# Designing a minibinder against a bacterial DUF4440 domain protein

How does a small protein cover a greasy surface while also satisfying the charges scattered around it? That is the problem posed by this site on a bacterial DUF4440 domain-containing protein. A helix near the target's N-terminus displays aromatic and aliphatic side chains beside acidic ones, and nearby strands and loops add further charges and backbone groups available for hydrogen bonding.

The target sequence: MTFADALAEMTEAVAADFAETSAYDHPDLASAPVRVRAVWGAVEVAELGSGFVADTCEVLVPEADLADLAGTLSPRRRATLTRYPDDLDGGSETWEVESFRREAGMWRLRVERNVRPLARR

The starting design, a 92-residue minibinder: GVEVESTRVDVEYDGEVRTLPRIRIIDLESNRPLFDNGMFLELFRRRPPSPRLRRAIEQFADELREIRERARAGEPVTIEIDGETYTVTYRR

Backbone model:
């Protein structure tokens, strides 16, 4: 087994274990949102500067799931990623992609939601 | 080149503690991670990995161990990540 084979298998095995079907969308897509496998990390509250905070999350999406869509990853017009948590009883959470990078066969996305003023700070 | 770091991290799920490798592969030119399984280890706090994922982690750790041993012995070792080839640097 090669190093590249071992890395690829681990990446796919992580997705198989932990990915949730999520919806990727972007203003420039002519189509409906694209279904992707997304591994969602823990949600954190982060200060954005300028007196604002947001809910943030690191999300991994297999590169193959965005193969023809990587050009829509853009800081200018942000893509969105929607998850469907079981505890929302048919509801959804839509997050904006703030930044992105490739990481060993995955896109690693930093996503944000609920941007609001920092209270009492 | 790249540097491969491996440390041990305890991960607890449902009262059971497992020690798993935290593995980082750092691009020495940019000083940015090409791979860091730290996020995967946080996921194991939610539930244990499947048998497939356990085998994949063990295989990956085995490949890394072999690569580091070859680099430590002075052999020129390269790895491929996302279509790019990197020389492995070993530091004591």
């Amino acid at each position: 087994m090669t190093f590249a084979d071992a890395l690829a298998e681990m990446t796919e095995a992580v997705a198989a274990d932990f990915a949730e079907t999520s919806a990727y969308d972007h203003p420039d897509l002519a189509s409906a949102p694209v279904r992707v496998r997304a591994v969602w990390g823990a949600v954190e509250v982060a200060e954005l500067g300028s007196g604002f905070v947001a809910d943030t999350c690191e999300v991994l999406v297999p590169e193959a799931d965005l193969a023809d869509l990587a050009g829509t990853l853009s800081p200018r017009r942000r893509a969105t990623l929607t998850r469907y948590p079981d505890d929302l009883d048919g509801g959804s959470e839509t997050w904006e992609v703030e930044s992105f990078r490739r990481e060993a066969g995955m896109w690693r996305l930093r996503v944000e939601r609920n941007v609001r003023p920092l209270a009492r700070r | 080149g790249v540097e491969v770091e491996s440390t041990r991290v305890d991960v607890e799920y449902d009262g059971e503690v497992r020690t798993l490798p935290r593995i980082r592969i750092i691009d020495l030119e940019s000083n940015r991670p090409l791979f860091d399984n730290g996020m995967f280890l946080e996921l194991f706090r939610r539930r244990p990995p499947s048998p497939r994922l356990r085998r994949a982690i063990e295989q990956f750790a085995d490949e890394l161990r072999e690569i580091r041993e070859r680099a430590r012995a002075g052999e020129p070792v390269t790895i491929e990540i996302d279509g790019e080839t990197y020389t492995v640097t070993y530091r004591r």

The binder's first helix reaches from the target's strands to target Val14 and Phe18, and its second helix follows the target helix toward Phe3. Each round makes one edit to the template, meaning the best design so far. All structures and binding outcomes here come from computation, not from measurement.

Round 1. Phe60→Tyr, in the binder's second helix, is predicted to bind worse. Either ring lies among target Phe3, Ala6, Leu7 and Met10. Since these nonpolar neighbours stay the same, the likely cost is the added hydroxyl, which may give up water without finding a hydrogen-bond partner. The template keeps Phe60.

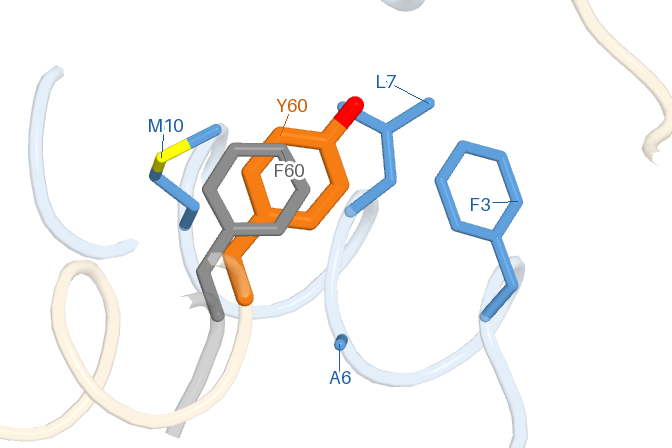
Phe60→Tyr, with the old side chain in gray, the new one in orange, and target Phe3, Ala6, Leu7 and Met10 in blue. Each close-up shows one of several predicted models, with close polar atoms joined by dashes; some don't hold up in repeat predictions, and the text doesn't count them.

Round 2. Ile57→Val, also in the second helix, leaves predicted binding about the same. Isoleucine only grazes target Met10, while valine, though a carbon smaller, settles against it. Both are branched and hydrophobic, and the closer contact brings no evident advantage, so Ile57 stays.

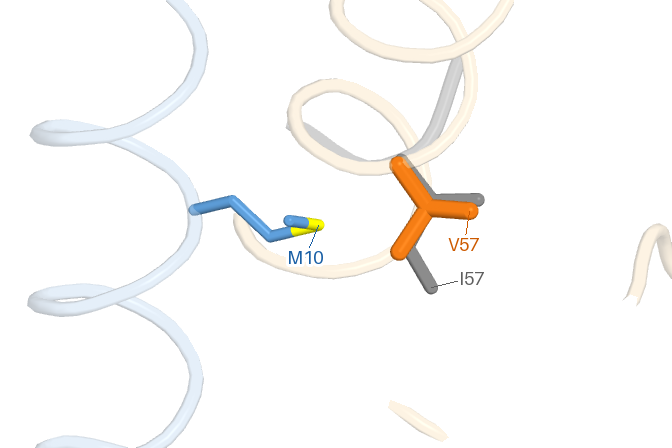
Ile57→Val beside target Met10.

Round 3. Asp82→Val, in a binder loop, performs on a par with the template in silico. Aspartate forms a salt bridge with target Arg102 and hydrogen bonds to the backbone of Ala104 and Gly105, but it sits near the like charge of target Glu63. Valine simply rests against target Glu63, Arg102 and Ala104, while binder Arg32 ends up near target Arg101. Lost attractions and relieved repulsion may roughly cancel. Asp82 remains.

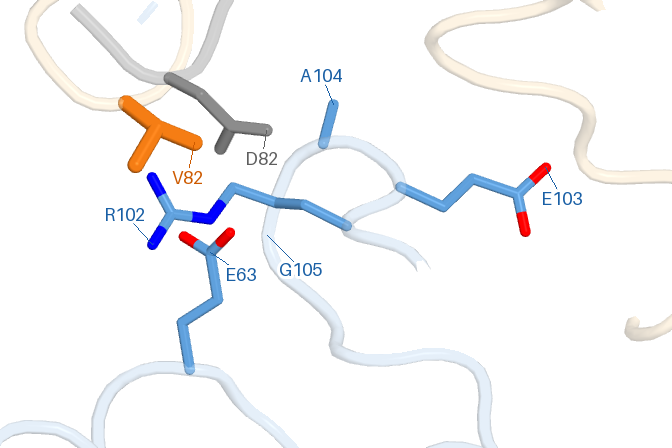
Asp82→Val with target Glu63, Arg102, Ala104 and Gly105.

Round 4. Arg47→Leu, in the loop between the binder's helices, gives a far poorer predicted binder. Arginine hydrogen-bonds to the backbone of target Asp17 and leans on Phe18, whereas leucine finds no lasting contact. Other contacts go too, including binder Ser50's backbone hydrogen bond to Asp17 and binder Phe44's contact with Phe18. Arginine's reach and polar tip probably help hold this loop in place, and it is retained.

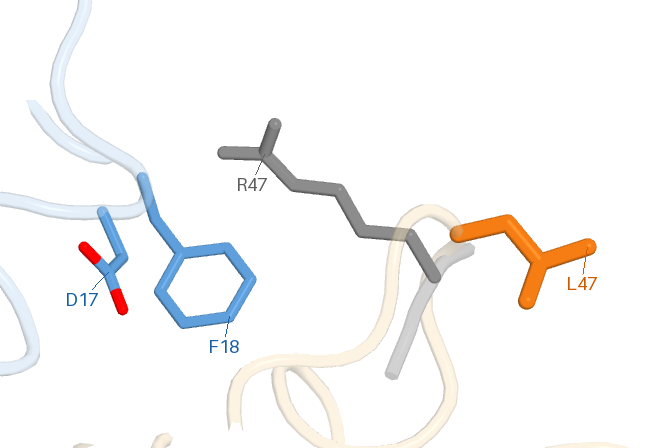
Arg47→Leu next to target Asp17 and Phe18.

Round 5. Arg46→Trp, at the end of the first helix, makes little difference to predicted binding. Arginine donates hydrogen bonds to the backbone of target Trp40 and Gly41. Tryptophan has no consistent partner, and binder Leu43 loses touch with target Val39. Those hydrogen bonds appear dispensable, perhaps because water can readily replace them. The template is unchanged.

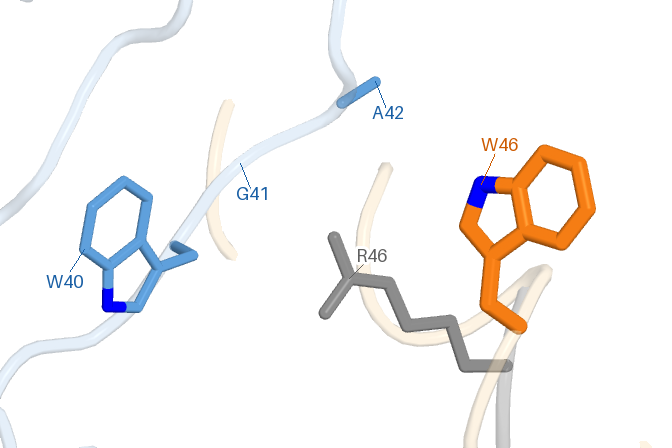
Arg46→Trp near target Trp40, Gly41 and Ala42.

Round 6. Phe44→Tyr, in the first helix, is predicted to bind about as well as the template. Both rings meet target Phe18, although binder Leu43 again parts from target Val39. The hydroxyl that was costly at position 60 seems harmless here, but with no gain the edit is dropped.

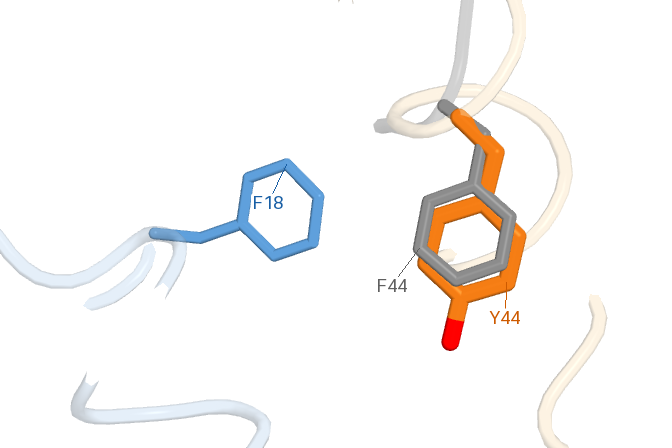
Phe44→Tyr alongside target Phe18.

Round 7. Phe35→Met, in the binder's third strand, yields a comparable predicted binder. Phenylalanine touches target Leu7, Met10 and Ala104. Methionine gives up Leu7 and keeps the others, while binder Ile57 closes on Met10. An aromatic ring is apparently not required here, though the edit is not adopted.

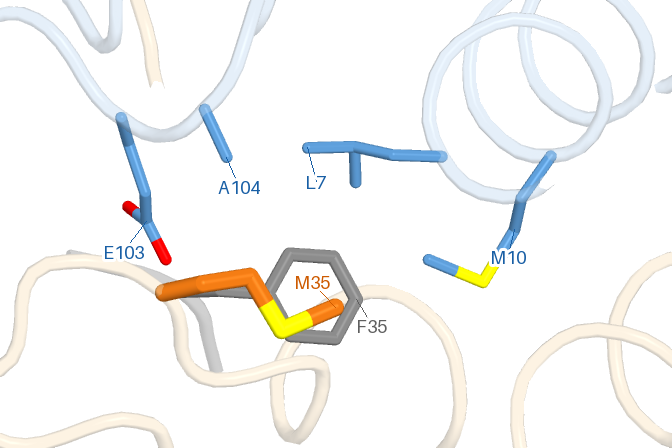
Phe35→Met among target Leu7, Met10, Glu103 and Ala104.

Round 8. Leu34→Thr, in the same strand, is predicted neither to stabilize nor to destabilize the complex. This position hydrogen-bonds to target Ala104 from backbone to backbone, and threonine preserves that bond. A main-chain contact can be fairly indifferent to the side chain, which would explain the result. Leu34 stays.

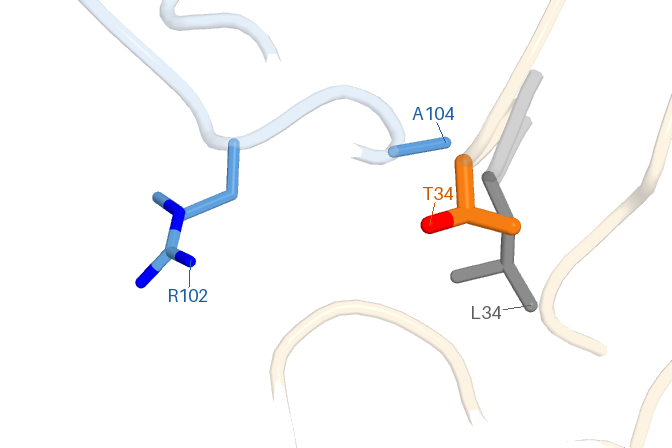
Leu34→Thr with target Arg102 and Ala104.

Round 9. Ser50→Tyr, in the loop between the helices, underperforms by a wide margin in silico. Serine hydrogen-bonds to target Asp17 through both its backbone and its hydroxyl. Tyrosine lies against Asp17 and Phe18 without those bonds, and binder Phe44 and Leu53 lose contact with Phe18 and Asp17 respectively. Its hydroxyl presumably sits too far from the backbone to do serine's job, so Ser50 is kept.

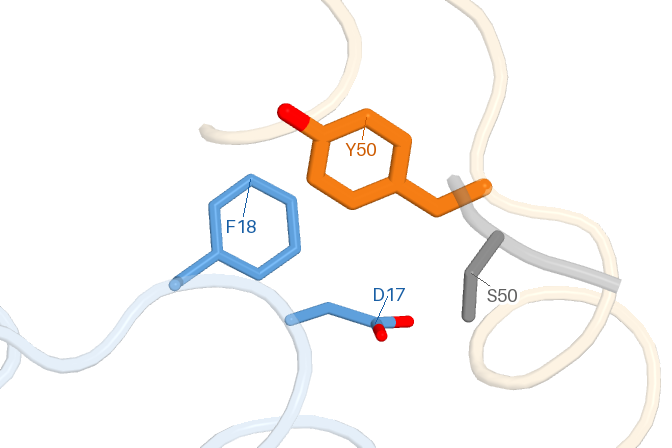
Ser50→Tyr beside target Asp17 and Phe18.

Round 10. With Ala56→Tyr, in the second helix, predicted binding holds level. The ring keeps alanine's contacts with target Glu9 and Met10 and extends to Ala13. However, binder Arg52 loses both its salt bridge to Glu9 and its own contact with Ala13, and binder Leu34's backbone bond to target Ala104 disappears. The extra bulk seems only to trade one interaction for others. Ala56 remains.

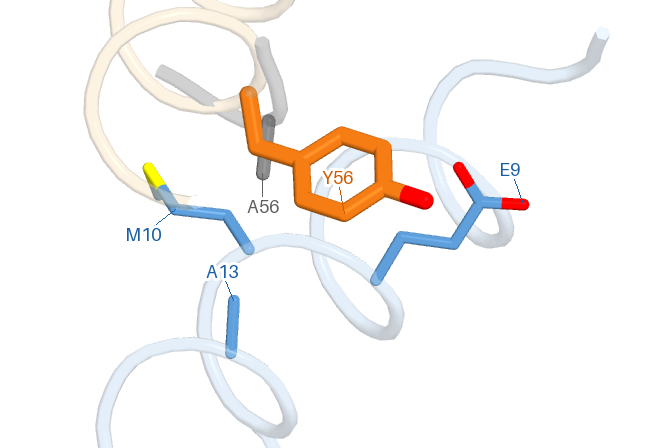
Ala56→Tyr against target Glu9, Met10 and Ala13.

Round 11. Leu53→Phe, early in the second helix, is predicted to destabilize the complex. Leucine nestles among target Ala13, Val14, Asp17 and Phe18, but phenylalanine, despite its size, reaches only Ala13 and Val14. A flat, rigid ring probably fits this hollow less well than a branched chain. The template keeps Leu53.

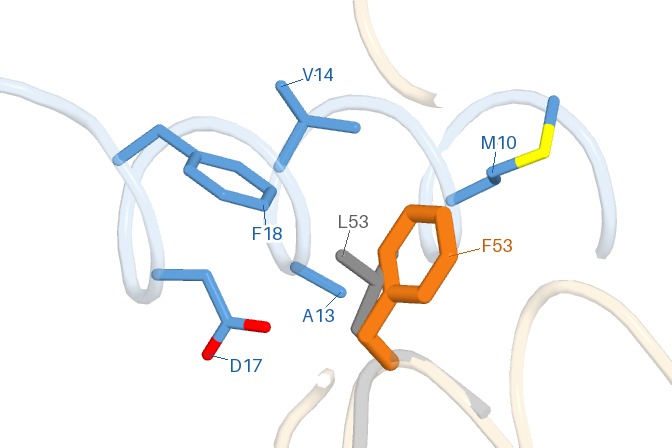
Leu53→Phe with target Ala13, Val14, Asp17 and Phe18.

Round 12. Phe35→Leu, in the third strand, is predicted to bind better. Leucine holds on to target Met10 and Ala104 and releases Leu7. Binder Ile57 gains contact with Met10, while binder Asp82 loses its salt bridge to target Arg102. Methionine had the same partners at position 35 without any benefit, so the contacts alone do not explain the gain, though leucine's compact shape may help. Leu35 enters the template.

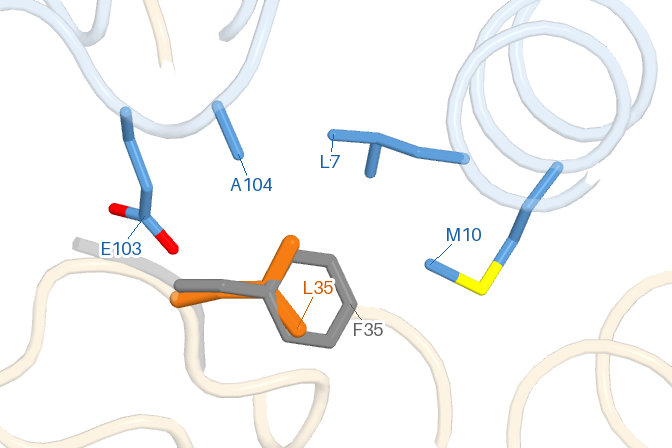
Phe35→Leu among target Leu7, Met10, Glu103 and Ala104.

Round 13. Glu63→Phe, in the binder's second helix, roughly matches the new template in silico. Glutamate touches target Met1 and Ala6, whereas phenylalanine lies along Met1, Thr2 and Phe3. Chain ends are often mobile, which may be why added hydrophobic surface earns nothing here. The binder keeps Glu63.

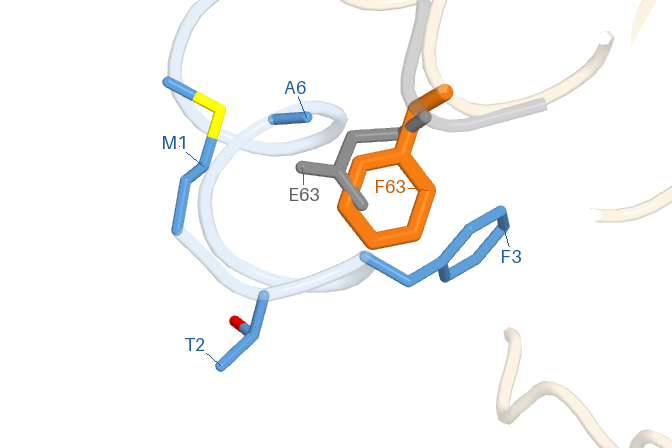
Binder Glu63→Phe near target Met1, Thr2, Phe3 and Ala6.

Round 14. Leu53→Arg is predicted to bind far worse. Arginine gains a salt bridge with target Asp17 and a hydrogen bond to the backbone of Ala13, but it abandons leucine's nonpolar partners Val14 and Phe18. Binder Ser50 also loses its side-chain bond to Asp17, and binder Arg52 its salt bridge to target Glu9. The new charge pair seems to come at the expense of both hydrophobic fit and existing polar bonds. Leu53 stays.

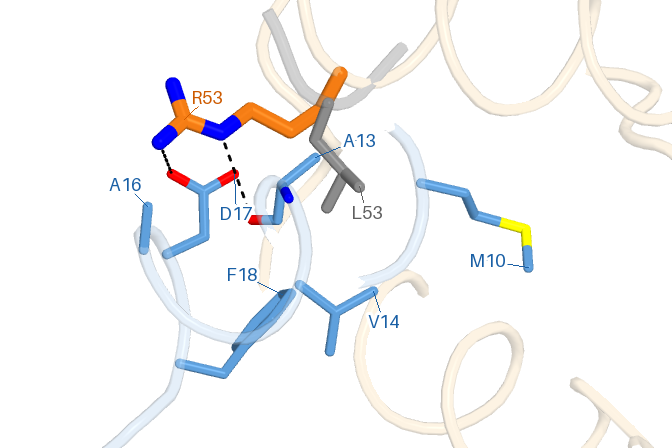
Leu53→Arg beside target Ala13, Val14, Asp17 and Phe18.

Round 15. Leu53→Met produces a poorer predicted binder. Methionine preserves contact with target Ala13, Val14 and Asp17 but misses Phe18. Phenylalanine and arginine missed it as well, which suggests that reaching Phe18 is part of leucine's value and that hydrophobicity alone is not enough. The edit is discarded.

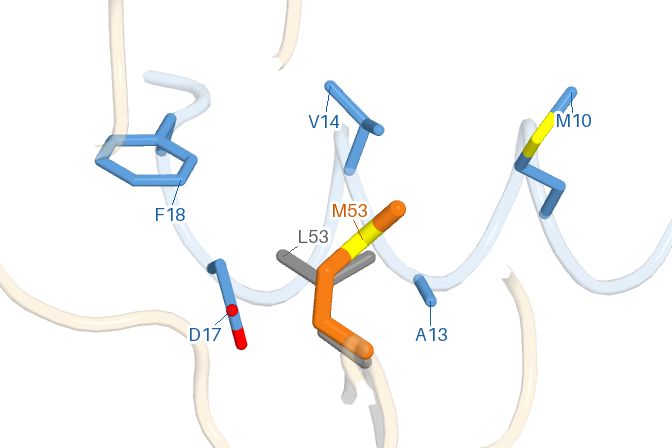
Leu53→Met amid target Ala13, Val14, Asp17 and Phe18.

Round 16. Phe40→Tyr, in the first helix, outperforms the template in silico. The ring sits against target Met10, Val14 and Leu60 as before, and the hydroxyl shows no hydrogen bond to the target. What changes is binder Arg47, which gains a salt bridge with target Asp17. The benefit may therefore be indirect, arising from a small shift in the nearby loop. Tyr40 is carried forward.

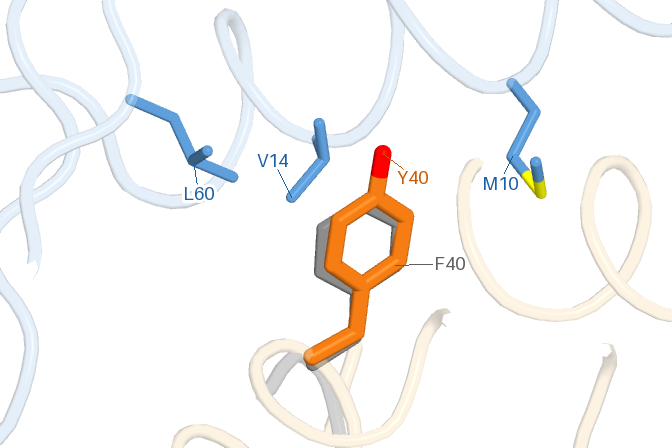
Phe40→Tyr with target Met10, Val14 and Leu60.

Round 17. Ile79→Ala, in the binder's fourth strand, leaves predicted binding essentially unchanged. Even the lone methyl group still touches target Phe3. Around it, binder Ile25 loses Phe3, binder Ile81 switches from target Ala104 to Leu7, and binder Leu35 picks up target Glu103. This hydrophobic cluster seems able to rearrange around a smaller residue. Ile79 is retained.

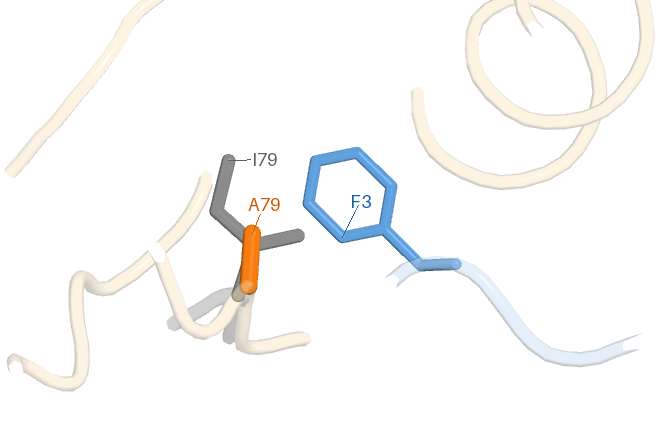
Ile79→Ala next to target Phe3.

The best design overall carries Phe35→Leu and Phe40→Tyr. It is predicted to bind better than the starting design, and its interface is modelled with confidence.

Its sequence: GVEVESTRVDVEYDGEVRTLPRIRIIDLESNRPLLDNGMYLELFRRRPPSPRLRRAIEQFADELREIRERARAGEPVTIEIDGETYTVTYRR

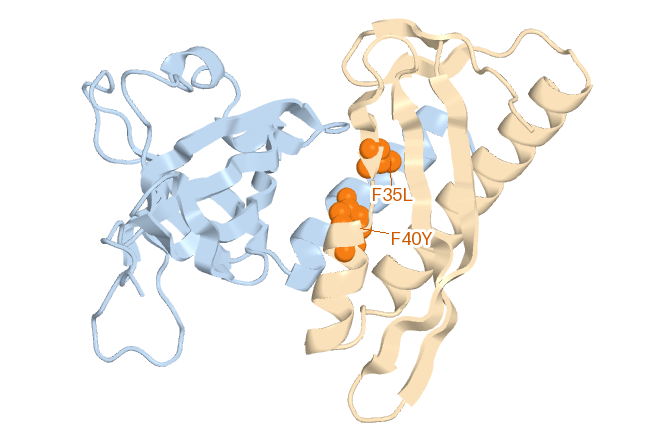
The final complex, with the target in pale blue, the binder in pale orange, and binder Leu35 and Tyr40 as orange spheres.

What does this target want from a binder? Above all, the predictions favor a precise fit around target Asp17 and Phe18. Binder Arg47 supplies a long, positively charged side chain that engages both, Ser50 a small hydrogen-bond donor for Asp17, and Leu53 a branched hydrophobe that spans Val14 and Phe18. Every replacement tried at these positions is predicted to weaken binding.

Along the target helix's nonpolar face, the predictions favor phenylalanine at binder position 60, leucine at 35 and tyrosine at 40, with binder Ile25, Leu64, Ile67, Ile79 and Ile81 gathered around target Phe3. Binder positions 34, 44, 46, 56, 57, 63, 79 and 82 each tolerate the one substitution tried, without gaining from it.

The things to avoid are a short nonpolar residue at 47, a bulky ring at 50, a charge or a differently shaped hydrophobe at 53, and a hydroxyl at 60. Each ring needs judging in its own surroundings, since the same change from phenylalanine to tyrosine is predicted to hurt at 60, do little at 44 and help at 40.